The target is the MIP18 family-like domain-containing protein from Sulfolobaceae.

Target sequence: MKEKVVEILRQIYDPEIPINIYDLGLVREIRIEGKRIFVRLIFTANKGCTLADLVAVQVKYKLMKVFPDYNVEVKSDFNEEWNIGYATETGRLMLEEIYGKDAVEVLVNKTKIEELVSTNKVKLENFDPREYMRKAVEERYKKFREWYDKHKI

Starting binder sequence: MSEKVKEKFFKAAFEVFKIYDKLYEKSIEKGDKKLAKKIYEKHKDKINNAFKELDKFVKSIAKNPNDEEYIDMASNLATALTLIKIIFKQ

This is the structural model for those sequences.
Amino acid sequence: MKEKVVEILRQIYDPEIPINIYDLGLVREIRIEGKRIFVRLIFTANKGCTLADLVAVQVKYKLMKVFPDYNVEVKSDFNEEWNIGYATETGRLMLEEIYGKDAVEVLVNKTKIEELVSTNKVKLENFDPREYMRKAVEERYKKFREWYDKHKI
Amino acid sequence: MSEKVKEKFFKAAFEVFKIYDKLYEKSIEKGDKKLAKKIYEKHKDKINNAFKELDKFVKSIAKNPNDEEYIDMASNLATALTLIKIIFKQ
Repeated sequence: MKEKVVEILRQIYDPEIPINIYDLGLVREIRIEGKRIFVRLIFTANKGCTLADLVAVQVKYKLMKVFPDYNVEVKSDFNEEWNIGYATETGRLMLEEIYGKDAVEVLVNKTKIEELVSTNKVKLENFDPREYMRKAVEERYKKFREWYDKHKI
Repeated sequence: MSEKVKEKFFKAAFEVFKIYDKLYEKSIEKGDKKLAKKIYEKHKDKINNAFKELDKFVKSIAKNPNDEEYIDMASNLATALTLIKIIFKQ
């Protein structure tokens, strides 16, 4: 059950960092008790309330769709600071692929983990994180254009 | 959700995607970042208004999140606005 909830959360992406919210470490608590699913979210840096609300809406909708007999509660916690140590191993590797190992090590400085620095990684050459984000939005933009053309406001 | 909130959101979204198309063409395809920045500054008020309309739209969806198409449209606009602010504003 919890594994299926995690799979659904991995389909939801942060609007500023093109990594799913689970692997990025934004999901701090998942509790399934009877017919209740509770999810507690945090956000990177000082993310605006609008973008945070949008992530929470996506979580609630997708879980309600898959678990229609459950009461789904989503809490946005703006008091807990995101920490790079919250990211899963997969999320950390994605951050390194997108931003480069040097940039990710700057984020790790305060919580330095010497053993992890020696981990092998695939280095992407000629990689620009802004270009990566732009490519990620292209497909979403195409969907909006198709929808708009169909509904012709 | 009220028809007024929907109408304002979709009007704002349409304007932003026209601006995004122009910014993408000038900055990315043609490499003319100077012109792209000028276009951004010309339309800054429309971009800021779209953030306001997105906020209203998202708040309305949150009351009863039952329409995937509206959630997707909100996500698409949010991504486009974020990219405009981070990449083309420079």

Every structure here, like every gain, loss or tie in binding, is computed rather than measured.

Binder Glu68 rests against and hydrogen-bonds to target Tyr61, and forms a salt bridge with target Lys65. Is the E68D variant predicted to bind less or more avidly than the starting design?

Result: Far less avidly. Aspartate keeps both partners but loses the hydrogen bond, and some packing elsewhere disappears. Its shorter reach may compromise the fit.

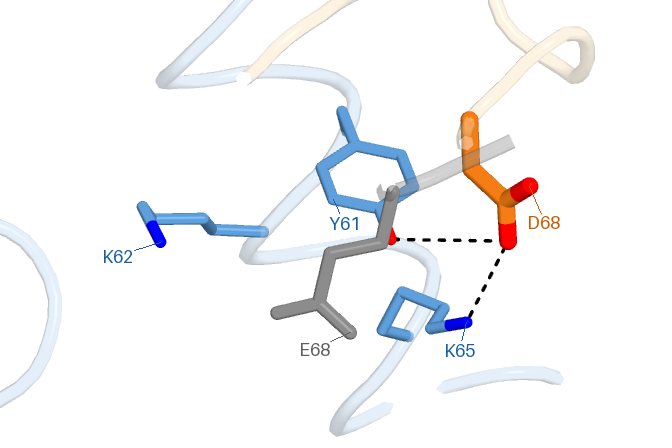
E68D beside target Tyr61 and Lys65, with the old side chain gray, the new one orange and target residues blue. Dashes in these pictures mark polar contacts in a single prediction; the text counts only contacts that most of the models share.

Binder Ser75, in helix 3, only grazes target Leu54 and Gln58. Is predicted binding weaker or stronger with S75V?

Result: Stronger. Valine packs against both, probably because its methyl groups cover the leucine better than a small hydroxyl can. This becomes the working design.

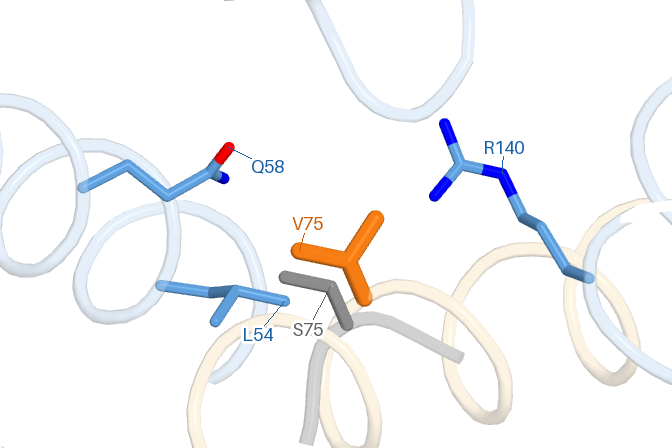
S75V with target Leu54, Gln58 and Arg140.

Binder Tyr24 hydrogen-bonds to target Arg134, and Ala62 brushes target Val57; the binder's Phe9 and Leu23 make no lasting contact. What is the expected outcome of F9Y+L23F+Y24K+A62L?

Result: A large reduction in predicted binding. Lys24 pairs with target Glu138, Leu62 meets target Asp53, and the binder shifts. Leucine may suit that charged neighbor poorly, but no mutation is isolated.

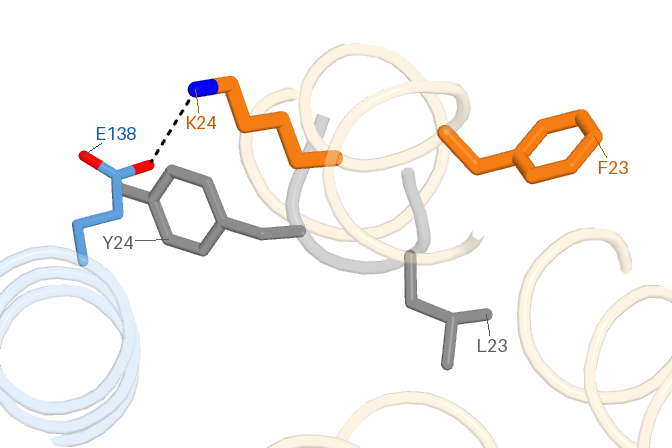
Y24K+L23F with target Glu138, the old binder overlaid on the new pose.

Binder Val58 contacts target Asp53 and Leu54, Ala62 skims target Val57, Tyr70 meets target Trp147, and Val75 covers target Leu54 and Gln58. Would V58I+A62L+Y70K+V75S be expected to raise or lower binding?

Result: Lower it sharply, most likely. The binder moves, Lys70 leaves the tryptophan, and Ser75 trades packing for a hydrogen bond to target Gln58. Undoing the helpful valine plausibly contributes.

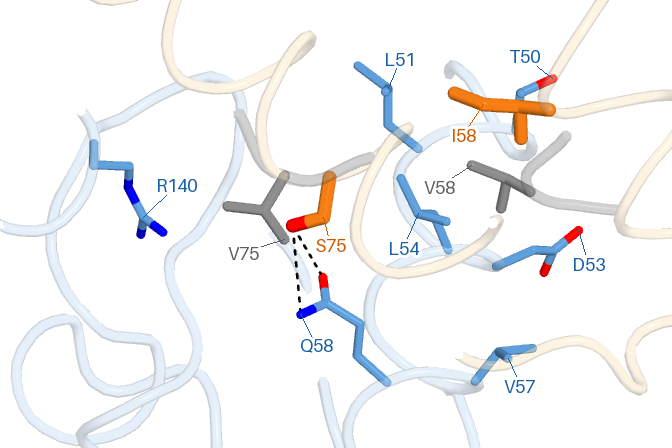
V58I+V75S with target Thr50, Leu54 and Gln58.

Binder Phe14 lightly touches target Phe144 and Arg145. True or false: F14L changes predicted binding very little.

Result: True. Leucine packs against both and target Tyr148, yet the added contacts bring no clear benefit. The working design stays.

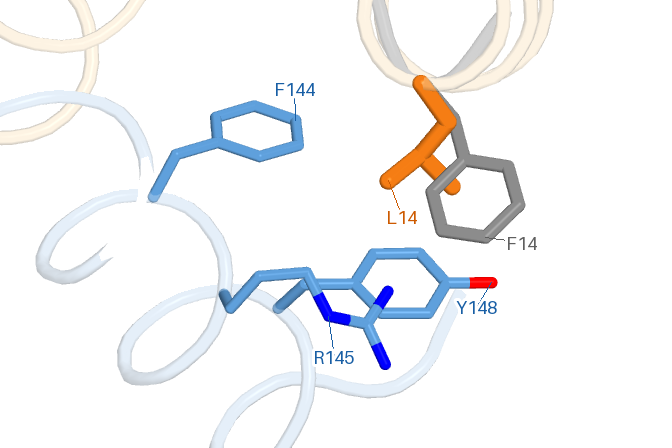
F14L with target Phe144, Arg145 and Tyr148.

Binder Phe17 lies against target Tyr141 and Phe144. True or false: F17Y is predicted to favor binding.

Result: False; binding should be about the same. Tyrosine keeps both contacts, suggesting that its hydroxyl adds little. Phenylalanine is retained.

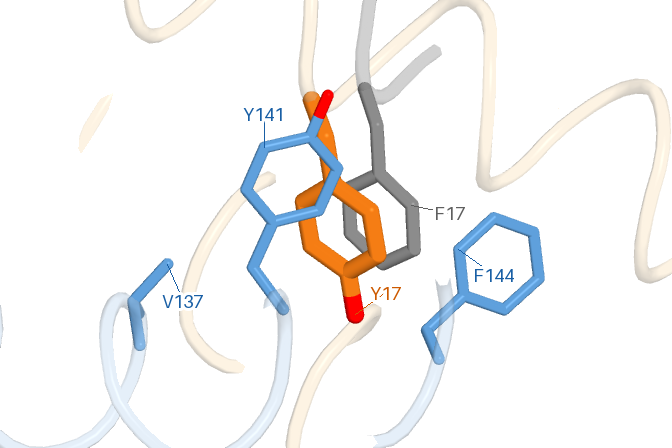
F17Y with target Val137, Tyr141 and Phe144.

Binder Ile61 just reaches target Val57. Should the I61W variant bind less or more avidly than the working design?

Result: Much less avidly, by prediction. Tryptophan packs against that valine, but binder Pro65 loses target Lys60. The bulky ring may displace the nearby binder loop.

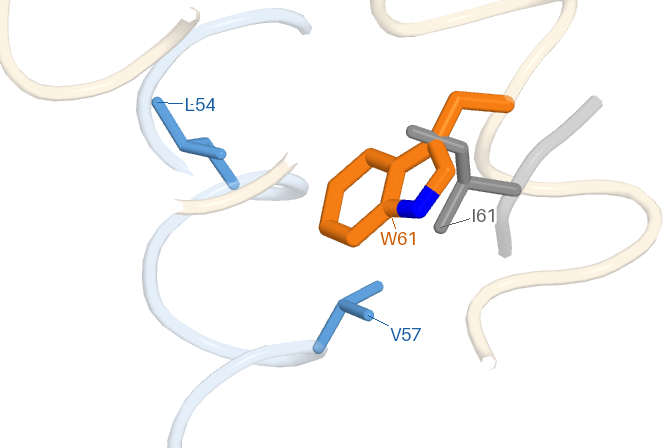
I61W with target Leu54 and Val57.

Binder Pro65 touches target Lys60, Tyr70 meets target Trp147, Ile71 covers target Val57 and Tyr61, and Ala78 grazes target Leu51 and Leu54. Weaker or stronger: the binder with P65E+Y70W+I71L+A78T?

Result: Predicted to be far weaker. Glu65 finds no stable partner, Leu71 exchanges target Tyr61 for Leu54, and the repositioned binder loses contacts with target Thr50. The cost may be spread across several sites.

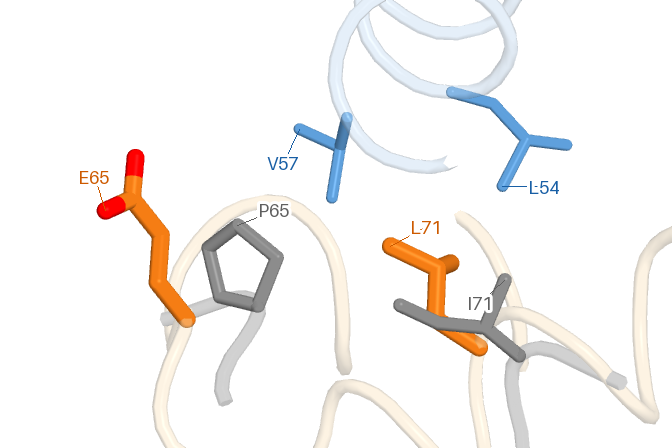
P65E+I71L with target Leu54 and Val57, the old binder overlaid on the new pose.

Binder Phe14 and Phe17 adjoin target Phe144, while binder Ala74 and Val75 sit against target Leu54. What does F14Y+F17L+A74M+V75I do to computed binding?

Result: It falls steeply. The binder cannot be placed reliably, so contacts offer no explanation.

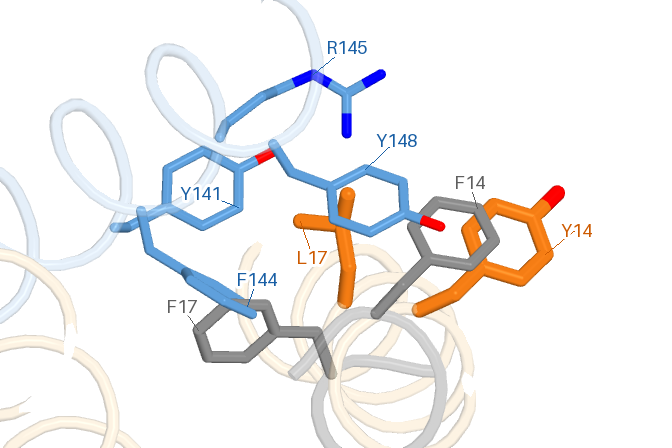
F14Y+F17L with target Tyr141, Phe144 and Tyr148.

Binder Tyr24 hydrogen-bonds to target Arg134, Glu68 pairs with target Lys65, Leu83 contacts target Met133, and Gln90 brushes target Arg130. Would you expect Y24F+E68R+L83I+Q90F to raise or lower binding?

Result: Lower it, most likely. Ile83 adds target Val137, but the hydrogen bond and salt bridge vanish, and binder Glu69 releases target Trp147. Putting arginine near a lysine may contribute through repulsion.

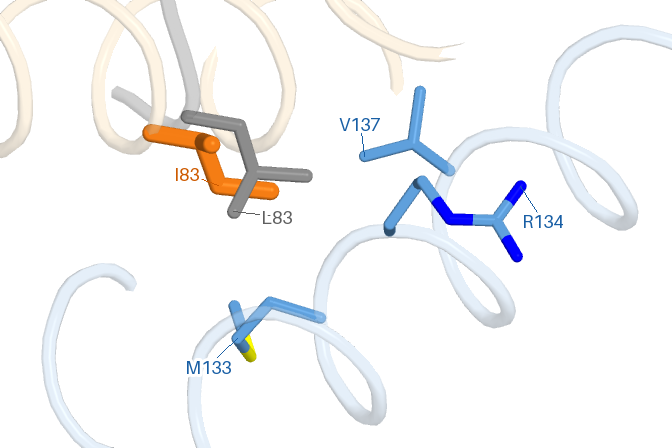
L83I with target Met133, Arg134 and Val137.

Binder Ala62 and Asp67 skim target Val57 and Tyr61 respectively, Glu68 engages target Tyr61 and Lys65, and binder Ile86 lacks a regular partner. True or false: A62R+D67E+E68L+I86V hardly changes predicted binding.

Result: False; it deteriorates greatly. Arg62 gains a salt bridge to target Asp53, but Leu68 cannot keep the one to target Lys65, and binder Pro65 loses its contact. The new pairing apparently cannot compensate.

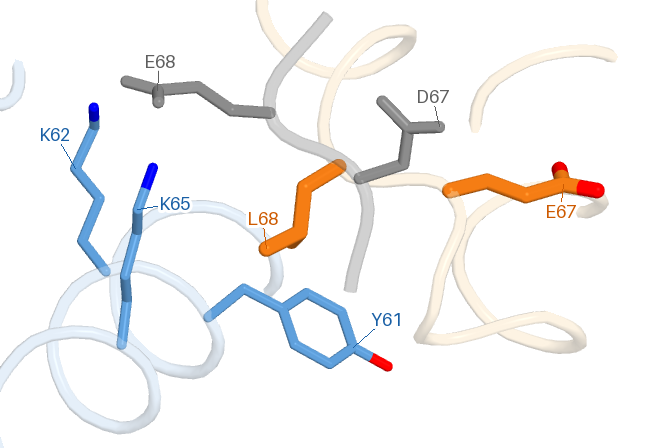
D67E+E68L with target Tyr61, Lys62 and Lys65.

Binder Phe14 and Phe17 border target Phe144, Ile87 grazes target Arg130, and binder Asp72 holds no contact. True or false: F14L+F17L+D72N+I87F would favor binding.

Result: False; predicted binding is essentially unaffected. Both leucines meet target aromatic rings, suggesting that aliphatic side chains can serve here, and Phe87 reaches target Arg130 and Met133. The working design is unchanged.

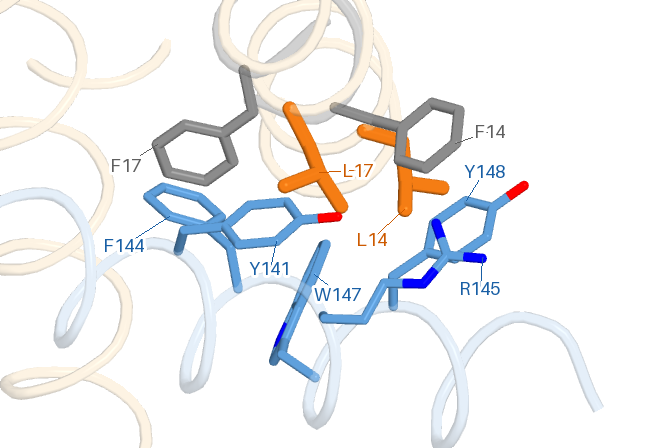
F14L+F17L with target Tyr141, Phe144 and Tyr148.

Binder Phe17 contacts target Tyr141 and Phe144, and Asp55 hydrogen-bonds to target Thr50; binder Ala62 and Ala78 brush target Val57 and Leu54 respectively. Is F17Y+D55H+A62Q+A78F predicted to bind less or more avidly?

Result: Far less avidly. Phe78 packs against target Pro15, Leu51 and Leu54, while binder Ala74 loses that last leucine, perhaps through crowding. F17Y was neutral alone, which points toward the other mutations.

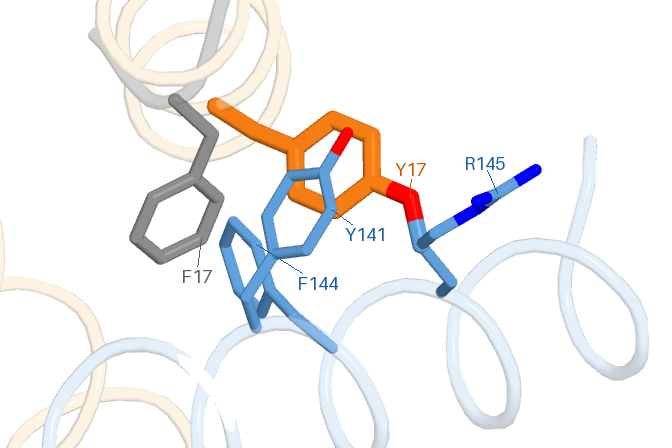
F17Y with target Tyr141, Phe144 and Arg145.

Binder Asn76 hydrogen-bonds to the backbone of target Arg140, and Leu83 touches target Met133; binder Phe51 and Ile86 have no persistent partners. Weaker or stronger: the binder with F51W+N76S+L83Y+I86S?

Result: Stronger, by prediction. Trp51 reaches target Leu51, Tyr83 spans target Met133 and Val137, and Ser76 stays against the arginine. The larger side chains probably bury more nonpolar surface, though none can be credited alone. All four mutations enter the working design.

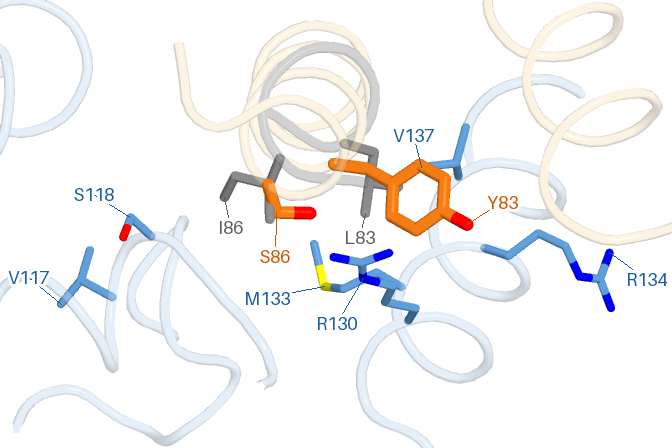
L83Y+I86S with target Met133, Arg134 and Val137.

Binder Asp55 hydrogen-bonds to target Thr50 but sits near the like-charged target Asp53. What is the predicted binding outcome of D55G?

Result: No meaningful shift. Glycine scarcely reaches the threonine, which binder Val58 now covers. Relief of repulsion may offset the lost hydrogen bond. Aspartate stays.

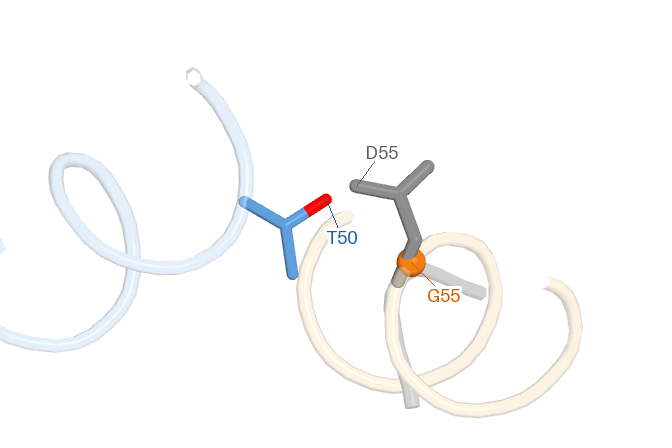
D55G with target Thr50.

Binder Phe14 now contacts target Phe144, Arg145 and Tyr148, while binder Asp21 is unengaged. Binder Asp72 grazes target Arg140, and Thr82 sits against target Pro15, Glu16 and Leu51, hydrogen-bonding to the proline's backbone. Would F14L+D21E+D72E+T82V be expected to raise or lower binding?

Result: Raise it, most likely. Glu21 hydrogen-bonds to target Tyr141, and Glu72 forms salt bridges with target Arg140 and Lys143, presumably thanks to glutamate's extra length. Val82 gives up the hydrogen bond but adds target Met133. F14L was neutral earlier, so the other three are likelier contributors. This becomes the working design.

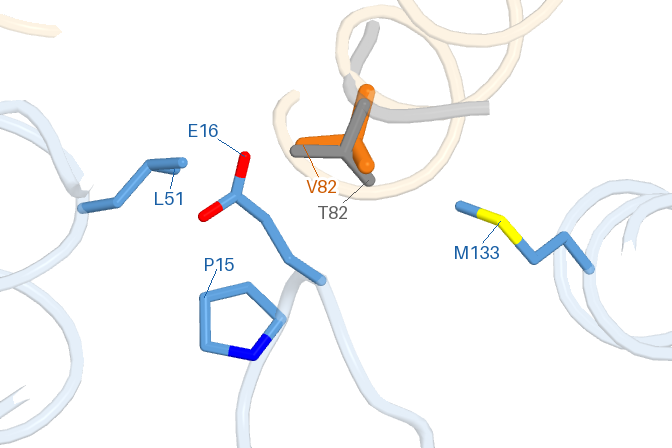
T82V with target Pro15, Glu16, Leu51 and Met133.

Binder Phe10 and Phe17 both contact target Phe144, Ile71 covers target Val57 and Tyr61, and Tyr83 lies against target Met133, Arg134 and Val137. True or false: F10I+F17L+I71K+Y83H changes predicted binding very little.

Result: False; it deteriorates markedly. Ile10 and Leu17 both miss target Phe144, Lys71 loses target Val57, and His83 loses target Val137. Smaller or more polar side chains probably leave these hydrophobic surfaces poorly covered.

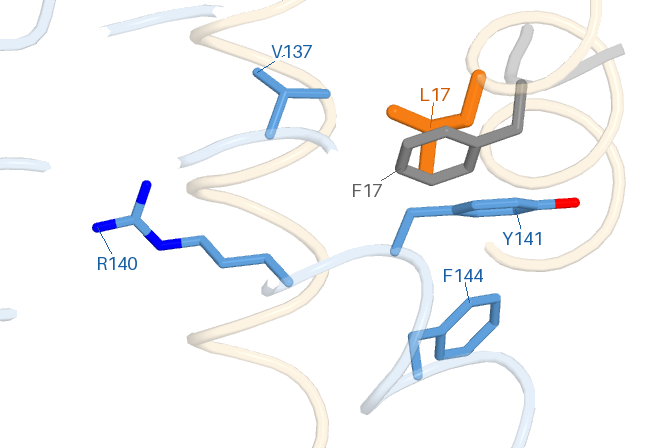
F17L with target Arg140, Tyr141 and Phe144.

The best design overall carries F14L+D21E+F51W+D72E+S75V+N76S+T82V+L83Y+I86S and is predicted to bind far better than the start.

Final binder sequence: MSEKVKEKFFKAALEVFKIYEKLYEKSIEKGDKKLAKKIYEKHKDKINNAWKELDKFVKSIAKNPNDEEYIEMAVSLATALVYIKSIFKQ

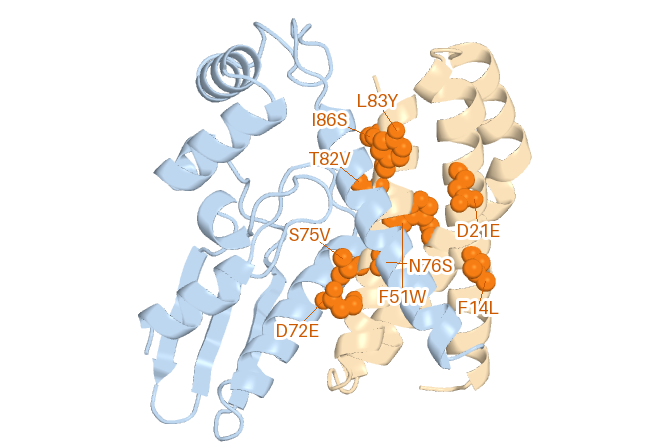
The final complex, with the target pale blue, the binder pale orange and side chains that differ from the start as orange spheres.

What does this target want from a binder? The predictions favor hydrophobic coverage of two regions. Against target Tyr141, Phe144, Trp147 and Tyr148, the binder places Phe10, Leu14, Phe17, Tyr70 and Met73, with some latitude at positions 14 and 17. Against target Leu51, Leu54, Val57 and Tyr61, it places Trp51, Val58, Ile71 and Val75, the last being the only gain traced to a single mutation. Binder Val82 and Tyr83 extend the coverage to target Met133.

Around this packing, the predictions favor glutamates long enough to reach their partners: binder Glu68 to target Lys65 and, on evidence from a combined variant, Glu72 to target Arg140 and Lys143, and Glu21 to target Tyr141.

They disfavor shortening binder Glu68 or putting tryptophan at position 61. More tentatively, since these changes came in groups, they argue against enlarging binder Ala62 or Ala78, replacing Ile71, removing the negative charge at 68, or pulling binder Pro65 away from target Lys60.